# Antibody Fv mutants against an SH3b domain-containing protein

The target is an SH3b domain-containing protein from Streptomyces.

Target sequence: MALRSAPNRGSQIIRFAHRGDAVSIFCKTGGETVQGNPLWYLLTDGTWAWGAARYIDTIGPAPRWC

Starting Fv, numbered sequentially along each chain: VH: QVQLQESGPGLVKPSETLSLTCTVSGGSIIVPGYMWGWIRQPPGKGLEWIGSIIGSVNTRYNPSLKSRVTISVDTSKNQFSLKMNSMTAADTAVYYCARIRLSFSPSPPGPVIRNLDYWGQGTLVTVSS VL: QSALTQPPSVSGAPGQRVAISCTGSSANIGAGEPVHWYQQLPRTAPKLLIYGNNERPSGVPDRFSGSQSGTSASLVITGLQPEDEADYFCQSFDESGRAVVFGTGTKVTVL

Predicted structure:
């Protein structure tokens, strides 16, 4: 999936994450709704970037709000 | 080096709307890992957080002010703005814009860090008849 | 929003040690939210002095140090200098309210 500069699919692509990659979530915020999910995660695995929460399974407690 | 500069009128009449703009130079406002905030300081008094914005659209506001505050981003101009309705004499203050940096605590048990690492010079806004 | 409580003023002679307390609650400092400190010289914008409870940015002298315990934090200035005369503010975050919280401010006077 594309990881982006803002919590929407129209923003610049910064990098990509692949199925099975482990990611570190800093916080969550609202953004463009993707397949019924309005949440986006700020990811810190390398250059910081936004990923649509629809495509990211969380392990453990819910991510904190930004 | 990132620099922030406030601009807008220094005088506002009671009941009118304050409109301030913060111009960011030396760095992009759309880089992930930052929030952008407005803080005010009445003369001789302390700092009050007004609100902040992340991801160009998501805002949080001080509950005591939220009914009359709007913060927005203009990505094409690398600017973010404050509008505050229904100004009164109690709103006379120096208004600052600031960058809020997001980072992890150096100590693993600690939560995340949200500190204001760059501030504008401040602009005095006087509310007077 | 509840402010973090600081003493209104502290004073010391040059070379002395002063300490500024910053008292919060279980909703902010007591929940583990880090404390940051800002120095505001007269007629200037605040400047980051300490972040993450005890980290100094580049260029901040080591006579400034910070600590946190329980619901409180402390800024200590050793070897007090005339140029340290300023207002000092602590800052933390309230996760439940998703709000930045400032301290009430402390004026440091150098005698």
């Amino acid at each position: 999936m594309a990881l982006r500069s803002a919590p929407n699919r129209g923003s610049q692509i910064i990098r990509f994450a692949h199925r099975g990659d482990a990611v570190s979530i800093f916080c969550k915020t609202g953004g463009e709704t993707v397949q019924g999910n309005p949440l986006w995660y700020l990811l810190t695995d390398g250059t910081w970037a936004w990923g649509a929460a629809r495509y990211i399974d969380t392990i453990g407690p819910a991510p904190r709000w930004c | 080096q990132v620099q922030l500069q406030e601009s807008g009128p220094g005088l506002v009449k009671p009941s009118e709307t304050l409109s301030l703009t913060c111009t960011v130079s030396g760095g992009s406002i759309i880089v992930p890992g930052y929030m952008w905030g407005w803080i005010r300081q009445p003369p001789g008094k302390g700092l009050e957080w007004i609100g902040s914005i992340i991801g160009s659209v998501n805002t949080r506001y001080n509950p005591s002010l939220k009914s009359r505050v709007t913060i927005s981003v203009d990505t094409s101009k690398n600017q973010f703005s404050l509008k505050m309705n229904s100004m009164t004499a109690a709103d006379t203050a120096v208004y600052y814009c600031a960058r809020i940096r997001l980072s992890f605590s150096p100590s693993p048990p600690g939560p995340v860090i949200r500190n204001l690492d760059y501030w504008g010079q401040g602009t005095l806004v006087t509310v007077s008849s | 929003q509840s402010a973090l409580t600081q003493p209104p003023s502290v004073s010391g002679a040059p070379g002395q040690r002063v300490a500024i307390s910053c008292t919060g609650s279980s909703a902010n400092i007591g929940a583990g939210e880090p404390v940051h400190w800002y120095q505001q010289l007269p007629r200037t914008a605040p400047k980051l002095l300490i972040y993450g409870n005890n980290e100094r940015p580049s260029g901040v002298p080591d006579r400034f140090s910070g600590s946190q315990s329980g619901t409180s934090a402390s800024l200590v200035i050793t070897g007090l200098q005339p140029e340290d005369e300023a207002d000092y503010f602590c800052q933390s975050f309230d996760e439940s309210g998703r709000a930045v919280v400032f301290g009430t401010g402390t004026k440091v006077t150098v005698l």

All structures and outcomes here are computed rather than measured, with each mutation's effect inferred from how a structure prediction model scores the interface.

## Mutant 1: heavy L102->Y

What does tyrosine do in place of this CDR-H3 leucine?

Result: The mutant is far inferior by the score. Heavy L102 packs against target F26 and W48, whereas with tyrosine the model cannot place the antibody reliably. The larger, polar-tipped ring may fit this hydrophobic patch poorly. The starting design remains the parent sequence.

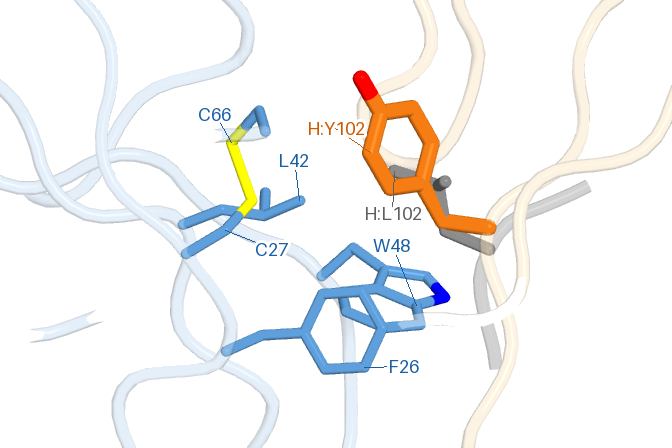
Heavy L102->Y near target F26 and W48, with the old side chain gray, the new one orange and target residues blue. These views use one predicted model apiece and draw its polar contacts as dashes; the text goes by what most predictions agree on, which may be fewer bonds.

## Mutant 2: heavy R60->Y

Can an aromatic ring replace this CDR-H2 arginine?

Result: The score rates the mutant far inferior, and it is dropped. Heavy R60 only grazes target W65, yet tyrosine leaves the binding pose uncertain. So faint a contact does not explain the loss.

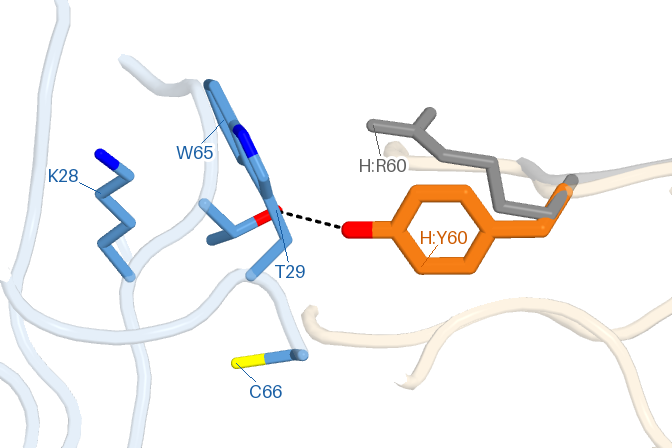
Heavy R60->Y near target T29, W65 and C66.

## Mutant 3: heavy P111->Y

What follows from exchanging a CDR-H3 proline for tyrosine?

Result: This mutant is superior by the score and becomes the parent sequence. The proline has no stable target contact, while tyrosine brushes target R64. Heavy R114 also no longer lies close to R64, so relief of repulsion between two positive charges may contribute.

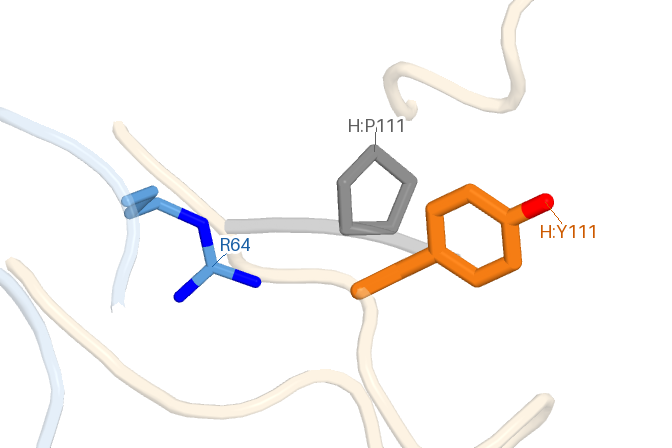
Heavy P111->Y beside target R64.

## Mutant 4: heavy I54->L

Are isoleucine and leucine interchangeable here in CDR-H2?

Result: Leucine is inferior by the score and is not kept. Both isomers pack against target W50 and C66, but heavy N58 loses its hydrogen bond to the backbone of target G30. The different branching may shift the loop.

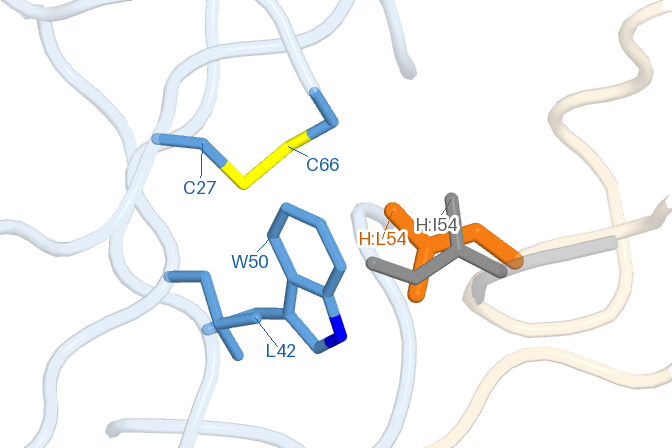
Heavy I54->L beside target W50 and C66.

## Mutant 5: light E95->Q / R98->G

What happens when CDR-L3 gives up two charged side chains?

Result: The double mutant scores as far inferior, so the parent sequence stands. Light E95 forms a salt bridge with target R64, and light R98 lies against target W65. Neither replacement keeps a lasting contact: glutamine lacks the charge, and glycine has no side chain to pack. Either loss, or both, could be responsible.

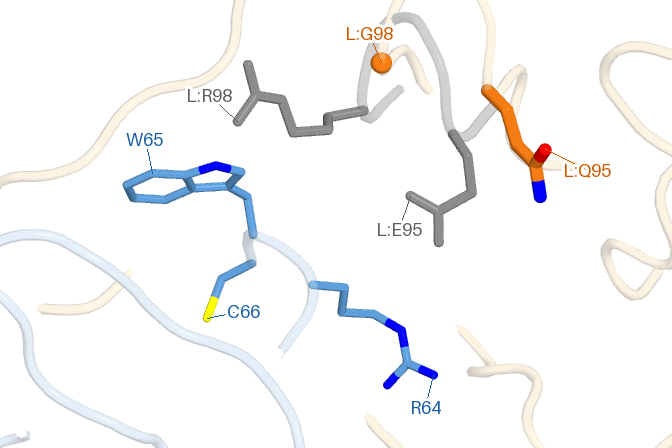
Light E95->Q / R98->G near target R64 and W65.

## Mutant 6: heavy P32->Q

How does glutamine compare with proline at this CDR-H1 position?

Result: By the score, it is inferior, and the mutant is set aside. Heavy P32 nestles against target S5, I14, W48, A49 and W50. Glutamine keeps the W48 packing and hydrogen-bonds to W50 and the S5 backbone, while heavy F104 loses touch with target T44. Here the new polar bonds apparently do not repay the lost packing.

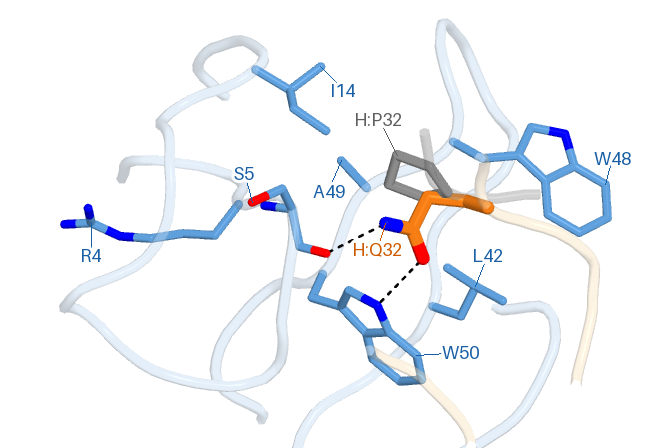
Heavy P32->Q among target S5, I14, W48, A49 and W50.

## Mutant 7: heavy L102->F

How does a ring without tyrosine's hydroxyl fare in this CDR-H3 position?

Result: Phenylalanine is inferior to leucine by the score, leaving the parent sequence unchanged. Heavy L102 now packs only on target F26, whereas phenylalanine also reaches L42, W48 and C66. More contact need not mean a better fit, and both aromatic mutants suggest that a ring is awkward here.

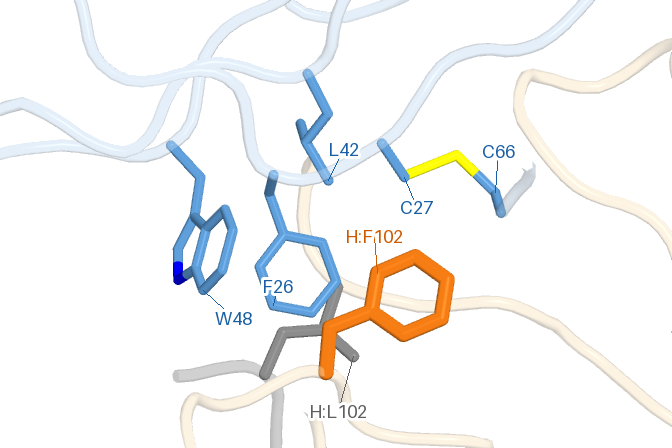
Heavy L102->F among target F26, L42, W48 and C66.

## Mutant 8: light R98->K

Does it matter which basic residue occupies this CDR-L3 position?

Result: The mutant is about level with the parent sequence by the score, and arginine stays. Both residues rest against target W65, which suggests that either long, positively charged side chain can cover the tryptophan ring.

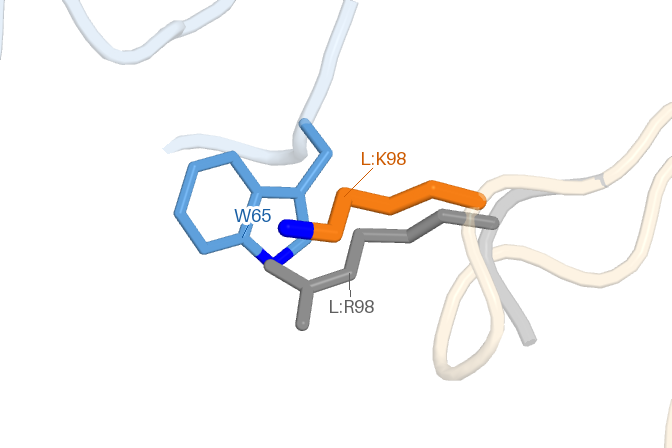
Light R98->K beside target W65, with the old binder laid onto the new pose.

## Mutant 9: heavy P32->Q / N58->S

What happens when the CDR-H1 glutamine is paired with a serine in CDR-H2?

Result: The pair is superior by the score, and both mutations enter the parent sequence. Heavy Q32 makes the same trade of packing for hydrogen bonds as in mutant 6, and heavy F104 again leaves target T44. Heavy S58 preserves asparagine's hydrogen bonds to target T29 and the G30 backbone, and adds packing against T29.

This mutant differs from mutant 6 only by the serine, so N58->S accounts for the turnaround when Q32 is present. Its shorter side chain may let the loop sit closer to the target strand. Whether glutamine itself helps remains unknown.

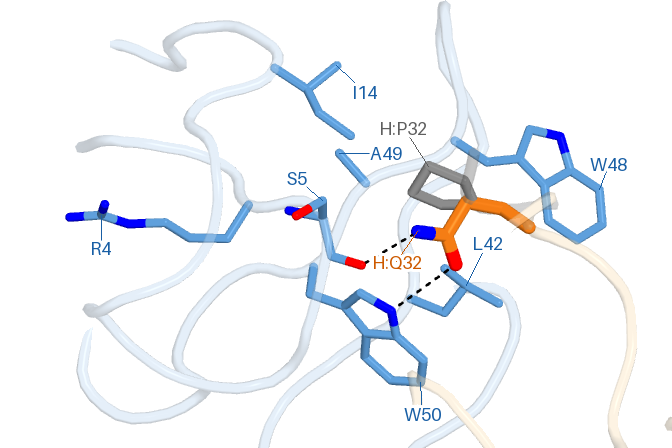
Heavy P32->Q, one of the two mutations, near target S5, W48 and W50.

## Mutant 10: heavy I54->L

How does this CDR-H2 leucine fare with heavy S58 nearby?

Result: The score again marks it inferior, and isoleucine is retained. Both residues pack against target T29, W50 and C66. No hydrogen bond is lost this time, so the one lost in mutant 4 cannot be the whole explanation.

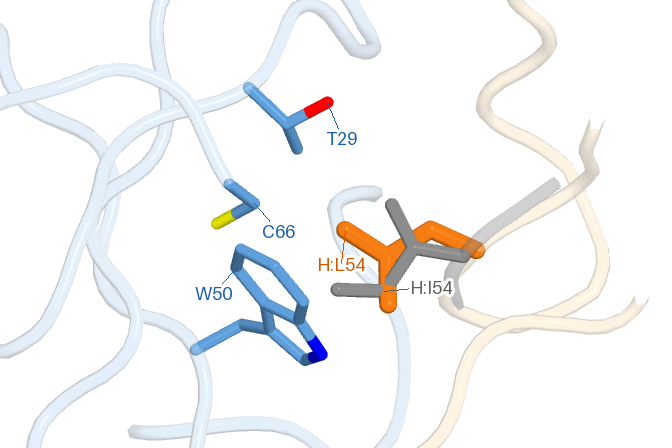
Heavy I54->L beside target T29, W50 and C66.

## Mutant 11: heavy L102->I

What if the CDR-H3 leucine keeps its size but changes its branching?

Result: The mutant is far inferior by the score and is discarded. Isoleucine still meets target F26, but heavy V112 loses its packing on that ring, and the backbone of heavy G110 gains a hydrogen bond to target R64. Branching next to the backbone may rearrange the loop. With the aromatic mutants, this points to a preference for leucine's particular shape.

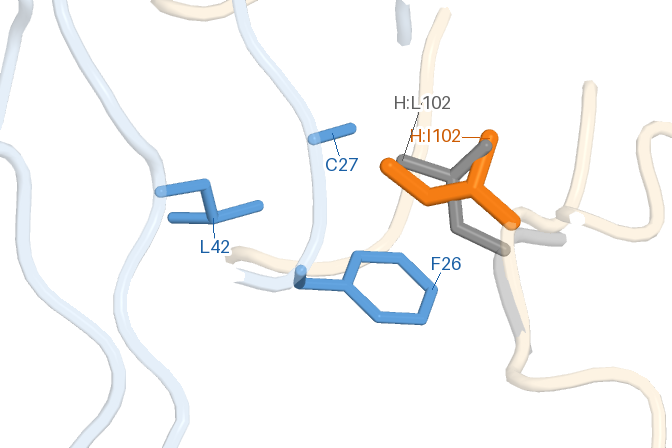
Heavy L102->I near target F26, C27 and L42.

## Mutant 12: heavy G33->P

What comes of replacing a flexible CDR-H1 glycine with proline?

Result: Proline is superior by the score and joins the parent sequence. Glycine has only marginal contact with target W48, whereas the proline ring packs against it. Heavy Q32 exchanges its hydrogen bonds to target S5 and W50 for packing on L42 and W50. Heavy L102 reaches target C66, although heavy V112 loosens from F26. Proline plausibly both supplies nonpolar surface and holds the loop in a shape that suits these hydrophobic residues.

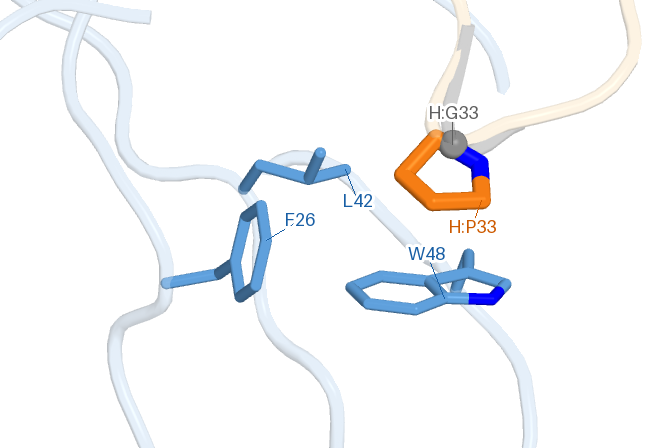
Heavy G33->P near target F26, L42 and W48.

## Mutant 13: heavy P33->D / R60->K

What is the effect of aspartate in CDR-H1 together with lysine in CDR-H2?

Result: This combination is far inferior by the score, and neither mutation is kept. Heavy D33 still touches target W48, but puts a charge against a nonpolar surface. Heavy R60 now hydrogen-bonds to the backbone of target C66, while lysine finds no regular partner.

Several contacts revert: heavy Q32 leaves target W50 and bonds to the S5 backbone, heavy L102 leaves target C66, and heavy V112 returns to target F26. The cost cannot be assigned to either mutation alone.

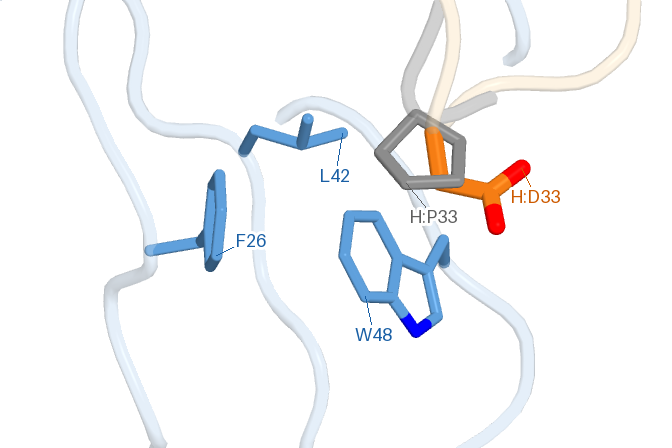
Heavy P33->D, one of the two mutations, near target F26, L42 and W48.

## Mutant 14: heavy P33->L / V112->Y

How do larger side chains in both CDR-H1 and CDR-H3 perform?

Result: The score places the mutant far inferior to the parent sequence, which stays. Heavy L33 keeps contact with target W48. Heavy V112 only skims target F26, R64 and W65, while tyrosine packs on F26 and R64 and hydrogen-bonds to the I25 backbone. Heavy F104 regains target T44.

However, heavy Q32 loses target L42 and W50, and heavy L102 loses target C66. These contacts arrived with P33, so removing its rigidity may be the problem, but the tyrosine's effect cannot be separated out.

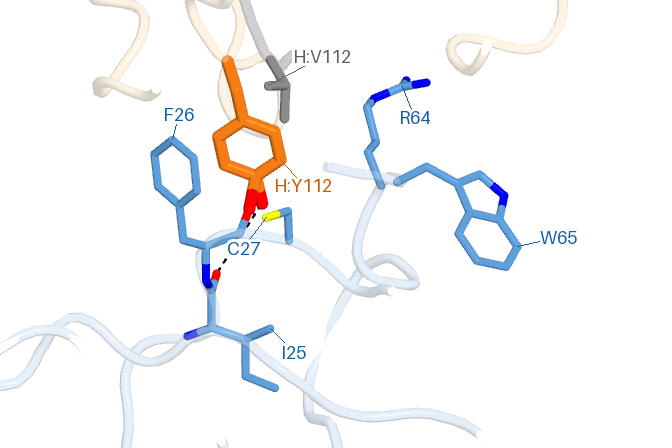
Heavy V112->Y, one of the two mutations, near target I25, F26 and R64.

## Mutant 15: light E95->W

Can tryptophan stand in for this CDR-L3 glutamate?

Result: It is inferior by the score, so glutamate remains. Light E95 packs against target R64 and W65 and hydrogen-bonds to the W65 backbone, while tryptophan makes no persistent contact. Light E33 also loses its salt bridge to target R64, and heavy Q32 its packing on target W50. An acidic hydrogen-bond acceptor seems to suit this spot better than a bulky ring.

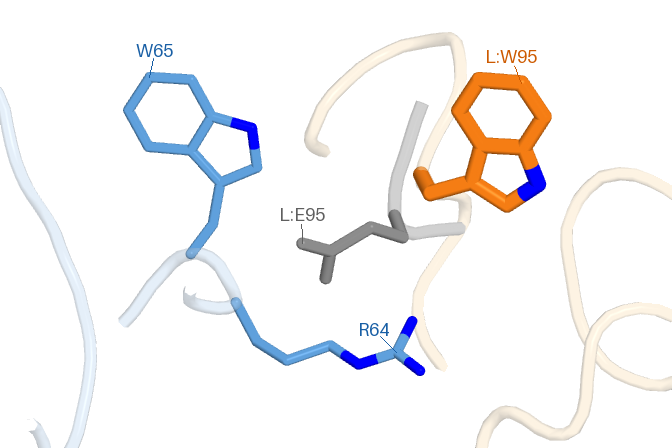
Light E95->W near target R64 and W65.

## Mutant 16: heavy I54->L

What does the CDR-H2 leucine do now that heavy P33 is present?

Result: Here it is far inferior by the score and is not adopted. Either isomer touches target T29, W50 and C66, so the contacts do not explain the gap. Leucine's losses in three backgrounds suggest that isoleucine's shape matters.

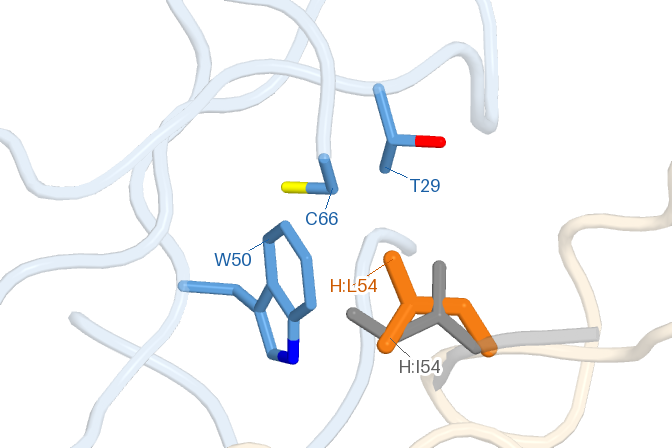
Heavy I54->L among target T29, W50 and C66.

## What the target wants from a binder

The best design is mutant 12, carrying heavy P32->Q / G33->P / N58->S / P111->Y with the light chain unchanged. It is far superior to the starting design by the score, and its interface is predicted with confidence.

Its sequence: VH: QVQLQESGPGLVKPSETLSLTCTVSGGSIIVQPYMWGWIRQPPGKGLEWIGSIIGSVSTRYNPSLKSRVTISVDTSKNQFSLKMNSMTAADTAVYYCARIRLSFSPSPPGYVIRNLDYWGQGTLVTVSS VL: QSALTQPPSVSGAPGQRVAISCTGSSANIGAGEPVHWYQQLPRTAPKLLIYGNNERPSGVPDRFSGSQSGTSASLVITGLQPEDEADYFCQSFDESGRAVVFGTGTKVTVL

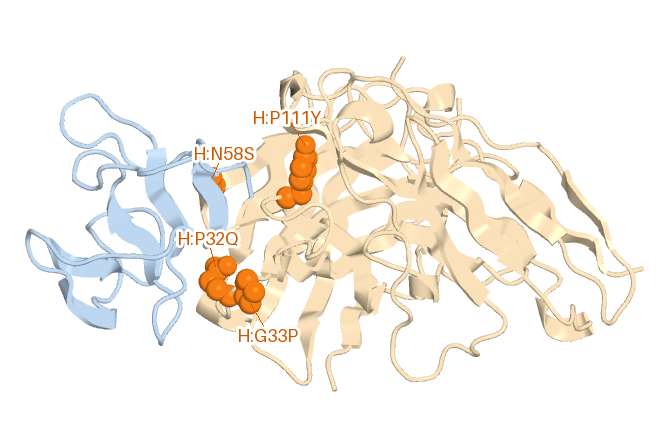
The whole final complex, with the target pale blue, the binder pale orange and side chains that differ from the start as orange spheres.

The predictions favor closely fitted packing over the target's hydrophobic surface. Heavy Q32 lies across target L42, W48 and W50, with rigid heavy P33 against W48. Heavy I54 meets target T29, W50 and C66, and heavy L102 and F104 cover target F26. Exact shape appears to count: isoleucine at heavy 54 and leucine at heavy 102.

At the polar sites, they favor a small serine at heavy 58, bonding to target T29 and G30, and arginines at heavy 60 and 114, which reach the backbone of target C66 and W65 respectively. Target R64 is served by heavy Y111 and the acidic light E33 and E95. Target W65 accepts either arginine or lysine at light 98.

The predictions disfavor swapping isomers at heavy 54 or 102, placing aromatic rings at heavy 60, heavy 102 or light 95, and removing both CDR-L3 charges together. Replacing heavy P33 also looks costly, although it is tested only alongside other mutations. On this target, added contacts alone are a poor guide to predicted binding.